# Nanobody variants against a DUF1905 protein

The target is a DUF1905 domain-containing protein from Methylophilaceae.

Target sequence: MIDINFTFIGKCWLWQGKGTWHFITLPQDKSEEIKFFSDNHFGKRRGWGSVRVSANIGGTIWETSIFPSGSLEAYILPIKAEVRKKQKIVAGDDVEVLLQISI

Starting nanobody sequence: QVQLVESGGGLVQAGGSLRLSCAASGFTGTSIINAWFRRAPGKEREFVAYIMEIDGSTEYTDSVKGRFTISRDHAKNTVSLQMNSLRPEDTAVYYCAKVELSDDGFQDYWGQGTRVTVSA

The two are predicted to dock like this:
Amino acid sequence: MIDINFTFIGKCWLWQGKGTWHFITLPQDKSEEIKFFSDNHFGKRRGWGSVRVSANIGGTIWETSIFPSGSLEAYILPIKAEVRKKQKIVAGDDVEVLLQISI
Amino acid sequence: QVQLVESGGGLVQAGGSLRLSCAASGFTGTSIINAWFRRAPGKEREFVAYIMEIDGSTEYTDSVKGRFTISRDHAKNTVSLQMNSLRPEDTAVYYCAKVELSDDGFQDYWGQGTRVTVSA
């Protein structure tokens, strides 16, 4: 079992696609670390590319997944509506996020 | 009622091609991943390919790179897998899969599978 824990500040952005989903992009160096261990632990037969995480913003904790973005060369974290309401997050905000990942 | 239905499987000789299609119906959420998995006789289900809806990026298992292409038709709400230069080891039941975002998080959905048999 590999545990990855870190805090970062990321900008909340709105997906310009089919939905009204909000995301925060993880730092590229941490994304590369997560991908390296995820690929070596699970192998390709297990993976969609997503990784389960526990996220904490301002004391609000929830279980979710991060998803790879080839264009950003990083993982993205979706921020569900409940969390955005509690923490008053809108697109454009800089948000401090604590992630806990057990691979 | 959400439903994923695969089609396009069948019997083909080695070196041939098939195009699998996956039709999605009843979904109200936002799809973030569309993927294909396969299960060969006597083996566990394995990843084949995925496409990320947010940016169109794709990933393939090594054994199919250069031969298989995953694609998405937003107008028809379908996902396809073009399989070229087929080999007997590609024989498997192929499953399409989808991850949807919803207010409550993520939900995985799986089709029933379509059989592909590649004869020598």

The site on the target spans strands carrying Trp13, Phe23, Phe67, Pro68 and Ile76, loops carrying Trp15, Trp21, Arg45 and Trp48, and a helical turn at Gly70 and Ser71. Both chains are numbered sequentially, without an antibody numbering scheme.

All structures and effects here come from a structure prediction model, and binding has not been measured. Each candidate is made from, and compared with, the best design so far, called the reference.

## CDR1 and the target's aromatic residues

Candidate 1 has isoleucine in place of Ser31, which only grazes target Trp15. The mutation is predicted to be advantageous and enters the reference. Ile31 is just as peripheral, and a few contacts elsewhere disappear, so the contacts do not explain the gain.

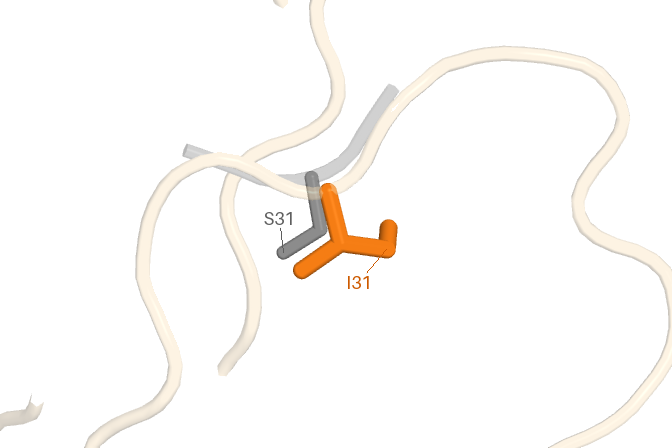
Isoleucine (orange) in place of binder Ser31 (gray), with no target residue, blue in other close-ups, near enough to be drawn. Only one of the repeated predictions is pictured each time, with dashes for its possible hydrogen bonds; some don't hold up in repeat predictions, and the text doesn't count them.

Candidate 2 puts tryptophan in place of Ile32, which rests against target Phe23 and Phe67. It is predicted to be tolerated, and the reference stays. The larger ring also reaches target Trp15 and Ile76, but the pose shifts and binder Met52 and Ile54 lose contacts, which may cancel any benefit.

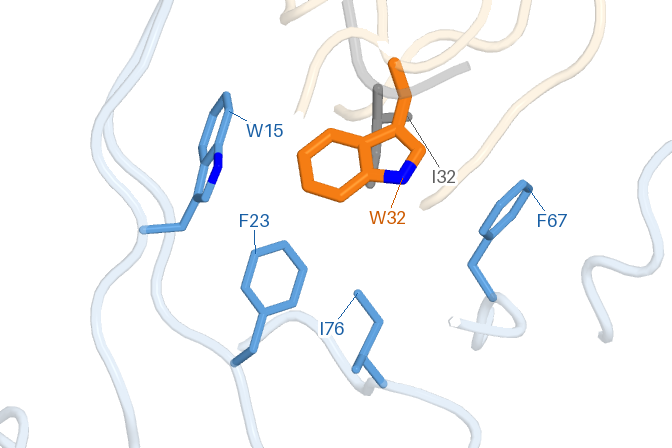
Tryptophan in place of binder Ile32, with target Trp15, Phe23, Phe67 and Ile76.

Candidate 3 carries glutamine in place of Ile33, a neighbour of target Trp48 and Phe67. Predicted to be advantageous, it becomes the reference. Gln33 still lies against target Trp48 and now hydrogen bonds to its backbone. That bond, which an isoleucine side chain cannot make, is the likely source of the gain.

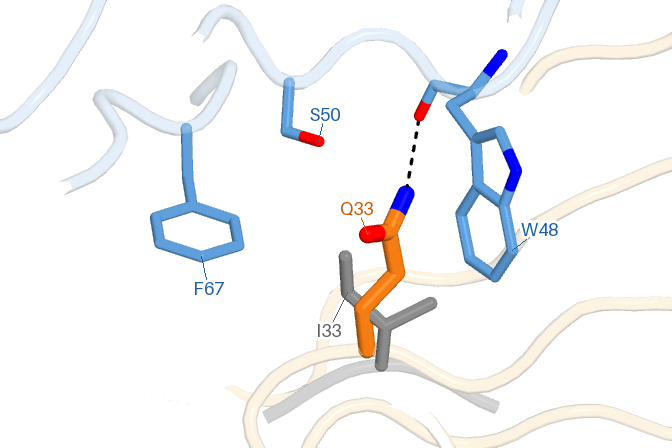
Glutamine in place of binder Ile33, with target Trp48, Ser50 and Phe67.

## Around target Trp48

In candidate 4, phenylalanine stands in place of Tyr50, a CDR2 residue touching target Trp48 and Pro68. The prediction is neutral, so tyrosine stays. Phe50 keeps both partners, suggesting that the ring matters more than the hydroxyl.

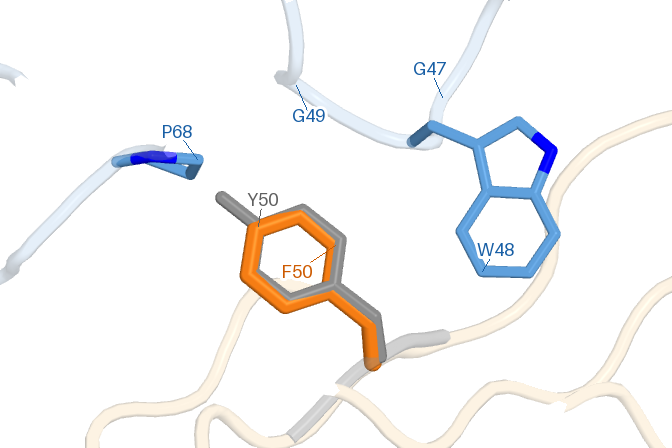
Phenylalanine in place of binder Tyr50, with target Gly47, Trp48, Gly49 and Pro68.

Candidate 5 has tyrosine in place of Val99, which meets target Trp48 and Phe67 from CDR3. This is predicted to be tolerated and is not carried forward. Tyr99 holds those contacts and adds a hydrogen bond to target Ser65, which perhaps only repays the cost of taking the hydroxyl out of water.

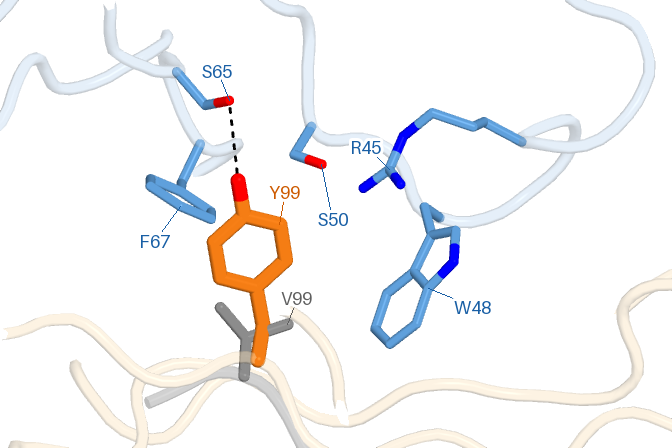
Tyrosine in place of binder Val99, with target Trp48, Ser65 and Phe67.

## CDR2 and the hydrophobic patch

Candidate 6 puts glycine in place of Ile54, which sits among target Trp13, Trp15, Phe23 and Ile76. The mutation is predicted to be damaging and is dropped. Gly54 merely brushes target Trp15 and Gly17, the pose moves, and binder Gln33 loses its hydrogen bond. The isoleucine probably anchors CDR2 in this patch.

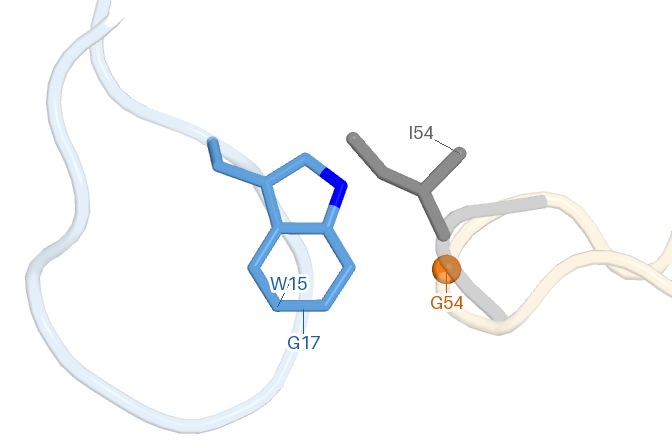
Glycine in place of binder Ile54, with the old binder laid onto the new pose near target Trp15 and Gly17.

Candidate 7 has leucine in place of Met52, which lies across target Phe67 and Pro68. This is predicted to be severely damaging, and methionine stays. Leu52 keeps target Phe67 but trades Pro68 for Ser69. A branched side chain may fit poorly where slender, flexible methionine lies, though so small a contact change hardly explains the size of the loss.

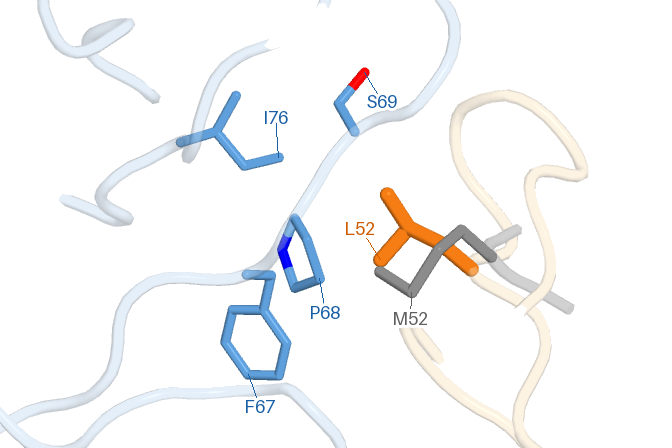
Leucine in place of binder Met52, with target Phe67, Pro68, Ser69 and Ile76.

Candidate 8 brings tyrosine in place of Ile54, in the patch of target Trp13, Trp15, Phe23 and Ile76. It is predicted to be tolerated, leaving the reference unchanged. Tyr54 gives up target Trp13 and Phe23, but reaches Phe67 and Ser69 and hydrogen bonds to the Pro68 backbone. The new contacts plausibly compensate for the old.

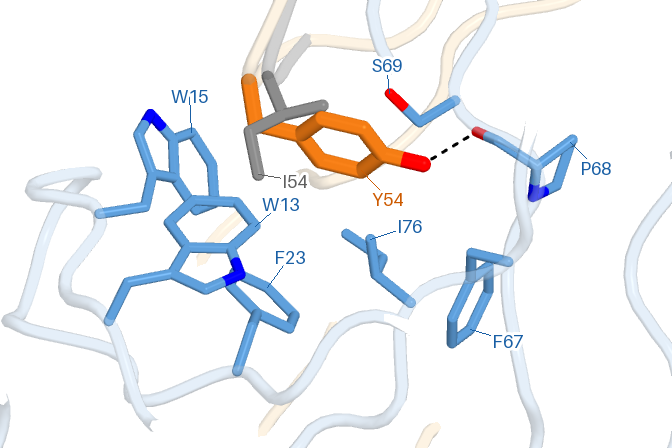
Tyrosine in place of binder Ile54, with target Trp15, Phe67, Pro68, Ser69 and Ile76.

## CDR3 along the target's strands

Candidate 9 combines tryptophan in place of Lys98, which has no stable target contact, with serine in place of Phe106, which touches target Thr64 and Ser65. The pair is predicted to be advantageous, and both join the reference. Trp98 also lacks a stable partner, while Ser106 meets target Phe67. Nearby, binder Asp103 reaches target Lys80, and the backbone of binder Asp104 hydrogen bonds to target Arg52. The loop may be better seated, but neither mutation can be credited alone.

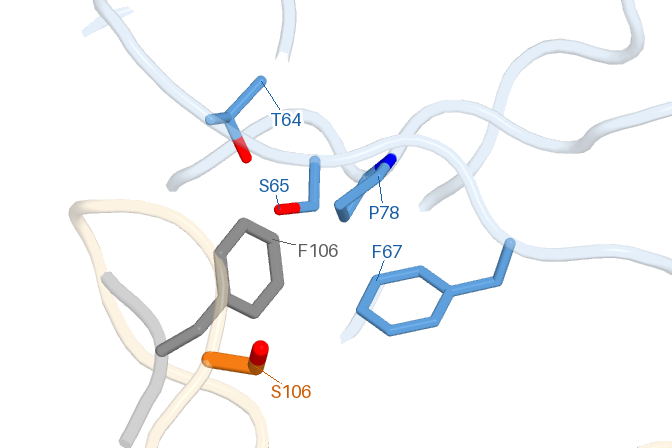
Serine in place of binder Phe106, with target Thr64, Ser65, Phe67 and Pro78.

Candidate 10 has histidine in place of Gly105, which skims target Arg52, Glu63, Thr64, Ser65 and Phe67. The predicted effect is damaging, so glycine stays. His105 finds no lasting partner, and the bond from binder Asp104 to target Arg52 is lost. The loop may need glycine's small size or backbone freedom to lie this close.

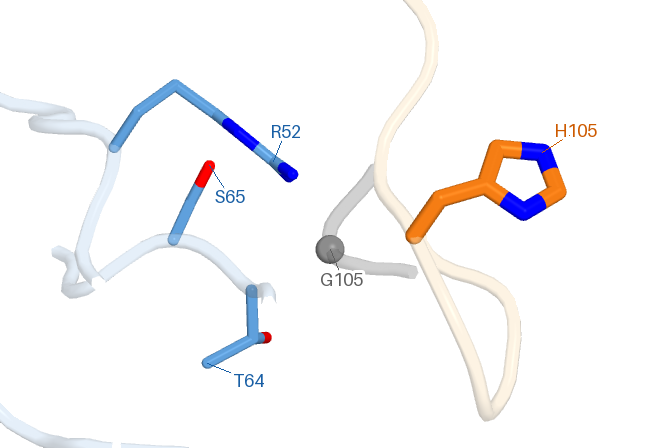
Histidine in place of binder Gly105, with target Arg52, Thr64 and Ser65.

## Polar contacts and their neighbours

Candidate 11 has leucine in place of Met52, beside target Phe67 and Pro68, and arginine in place of Asp108, which touches target Trp48 and forms a salt bridge with target Arg45. Together they are predicted to be damaging, and neither is kept. Leu52 touches only target Ser69. Arg108 keeps target Trp48 and hydrogen bonds to target Ser50, but loses the salt bridge and brings its positive charge near target Arg52. That looks unfavorable, yet Leu52 alone is damaging in candidate 7, so the arginine's own effect is unknown.

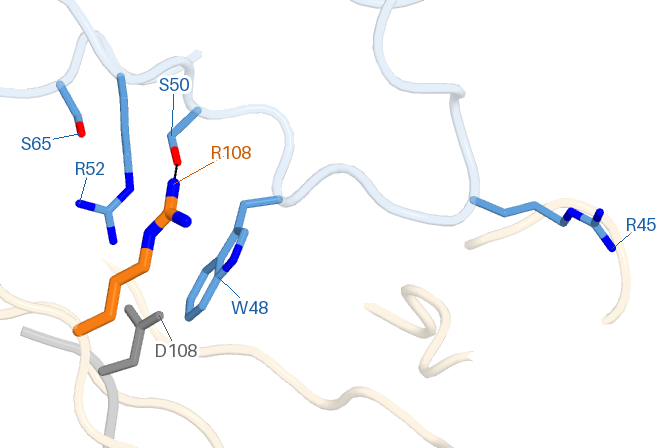
Arginine in place of binder Asp108, with target Arg45, Trp48, Ser50 and Arg52.

Candidate 12 puts valine in place of Ile32, now against target Trp15 and Phe67, and arginine in place of Asp55, which hydrogen bonds to target Ser69 and Ser71 and to the backbone of Gly70 and Ser71. The combination is predicted to be strongly damaging and is set aside. Val32 retains only target Phe67, and Arg55 leans on target Leu72 with none of the old bonds. Losing a compact acceptor at the helical turn is a likely cause, although the mutations are not separated.

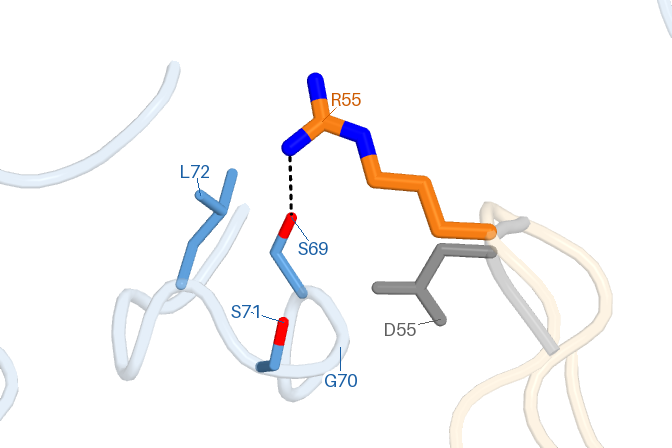
Arginine in place of binder Asp55, with target Ser69, Gly70, Ser71 and Leu72.

## CDR3 and the surface between target Trp48 and Phe67

Candidate 13 has alanine in place of Gly105, which passes lightly over target Arg52 and the strand around Thr64. It is predicted to be damaging and is not kept. Ala105 makes no stable contact, and its loop neighbours lose target Lys80, Arg52 and Phe67. Even a methyl group appears to unseat this stretch.

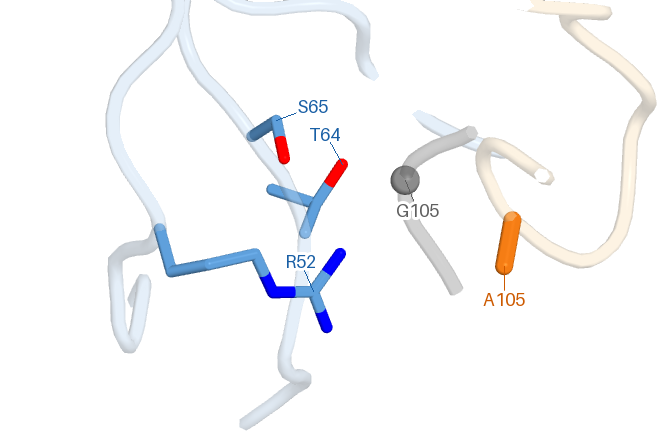
Alanine in place of binder Gly105, with target Arg52, Thr64 and Ser65.

Candidate 14 pairs leucine in place of Tyr50, against target Trp48 and Pro68, with glutamine in place of Gly105, close to target Arg52 and Thr64. The model predicts severe damage, and the reference holds. Leu50 makes only glancing contacts, Gln105 has no lasting partner, and CDR3 again loses target Lys80 and Arg52. Both the missing ring and the displaced loop may contribute.

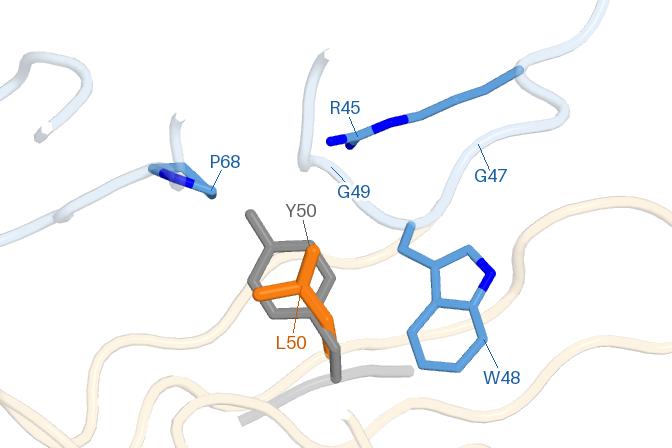
Leucine in place of binder Tyr50, with target Arg45, Trp48, Gly49 and Pro68.

Candidate 15 has threonine in place of Val99, which touches target Trp48, and proline in place of Ser106, which touches target Phe67. The pair is predicted to be tolerated but is not adopted. Both new residues meet target Phe67, and Pro106 also reaches target Thr64. The contacts with target Lys80 and Arg52 vanish here at no net cost, so their loss alone probably does not explain the preference for Gly105.

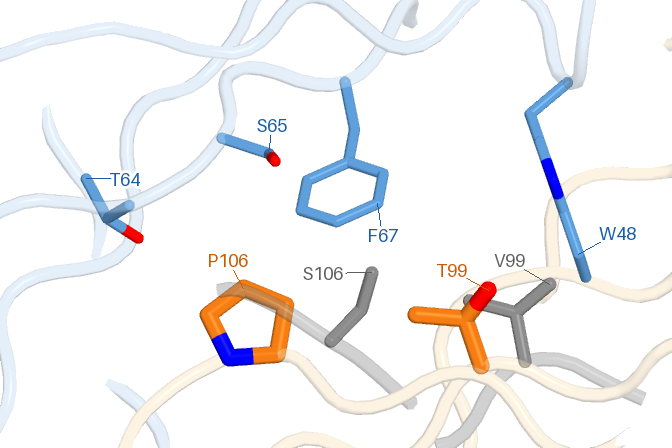
Proline in place of binder Ser106 and threonine in place of Val99, with target Trp48, Thr64, Ser65 and Phe67.

## The CDR2 face, from target Trp13 to Trp48

Candidate 16 puts tyrosine in place of Ile54 on the current reference, where isoleucine still touches target Trp13, Trp15, Phe23 and Ile76. This time the mutation is predicted to be damaging, and isoleucine stays. Tyr54 reaches only the two target tryptophans, without the compensating contacts of candidate 8. Tolerance of the larger ring seems to depend on the rest of the binder.

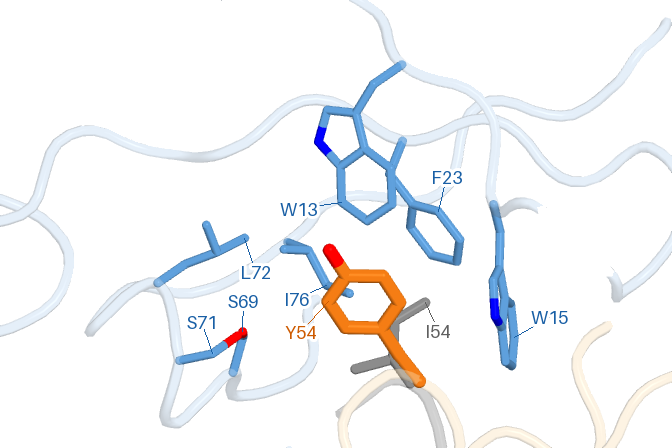
Tyrosine in place of binder Ile54, with target Trp13, Trp15, Phe23 and Ile76.

Candidate 17 has valine in place of Ile54, in that same patch, and phenylalanine back in place of Ser106, beside target Phe67. Predicted to be damaging, it is dropped. Val54 loses target Trp13 and Phe23. Phe106 covers target Thr64, Ser65 and Phe67, while its loop lets go of target Lys80 and Arg52. An underfilled patch, an altered CDR3 or both could be responsible.

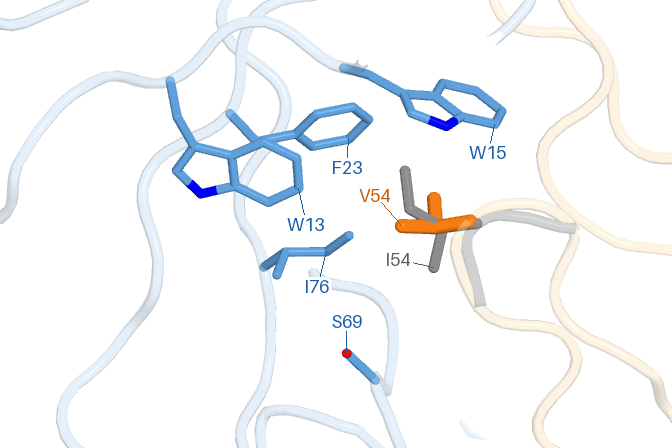
Valine in place of binder Ile54, with target Trp13, Trp15, Phe23 and Ile76.

Candidate 18 combines aspartate in place of Gln33, the hydrogen bond partner of target Trp48, with leucine in place of Ile54 in the hydrophobic patch. The outcome is predicted to be damaging, and the reference stands. Asp33, shorter and lacking glutamine's amide donor, loses the bond, while Leu54 loses target Phe23 and Ile76. Either loss could account for the result.

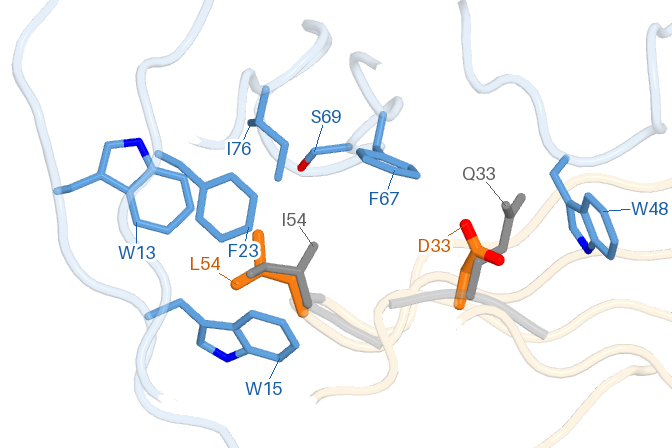
Leucine in place of binder Ile54 and aspartate in place of Gln33, with target Trp13, Trp15, Phe23, Trp48, Phe67 and Ile76.

Candidate 19 carries only leucine in place of Tyr50, the ring against target Trp48 and Pro68. It is predicted to be damaging and is not retained. Leu50 scarcely reaches either residue. Since phenylalanine is tolerated here, an aromatic ring is probably what spans the gap.

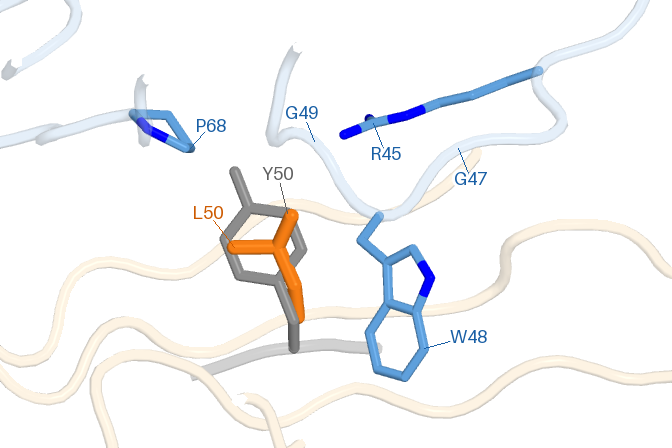
Leucine in place of binder Tyr50, with target Gly47, Trp48, Gly49 and Pro68.

## The whole interface

The best design is candidate 9, which carries Ile31, Gln33, Trp98 and Ser106. It ranks far above the starting nanobody, and its interface is predicted with confidence.

Final sequence: QVQLVESGGGLVQAGGSLRLSCAASGFTGTIIQNAWFRRAPGKEREFVAYIMEIDGSTEYTDSVKGRFTISRDHAKNTVSLQMNSLRPEDTAVYYCAWVELSDDGSQDYWGQGTRVTVSA

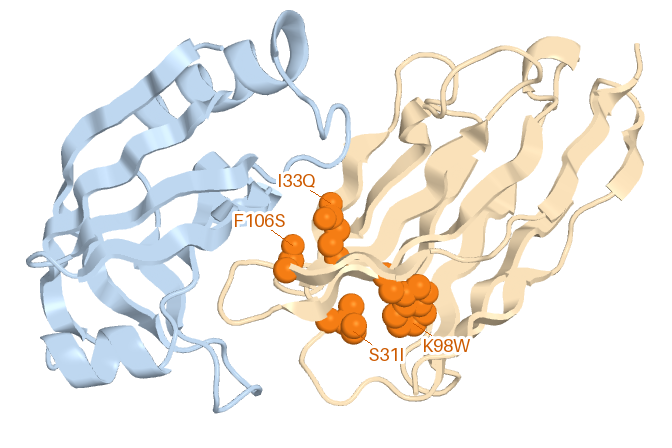
The final complex, with the target in pale blue, the binder in pale orange and side chains that differ from the start as orange spheres.

The predictions favor a binder that surrounds target Trp48 and fits CDR2 closely to the neighbouring hydrophobic surface. Around target Trp48, they favor glutamine at binder position 33 to bond with the backbone and an aromatic ring at 50, alongside framework Phe37 and Trp110. In CDR2, they favor methionine at 52 over target Phe67 and Pro68, and isoleucine at 54 to fill the patch of target Trp13, Trp15, Phe23 and Ile76.

Binder Asp55 at the helical turn and Asp108 opposite target Arg45 look worth keeping, though each is changed only as part of a pair. In CDR3, the predictions favor glycine at 105, and Trp98 with Ser106 as a unit. Ile31 in CDR1 is favored without a clear structural reason.

The changes to avoid, as modelled, are leucine at 50 or 52, removing the side chain at 54, and adding one at 105. Larger aromatic residues at 32 and 99 add contacts but bring no predicted advantage.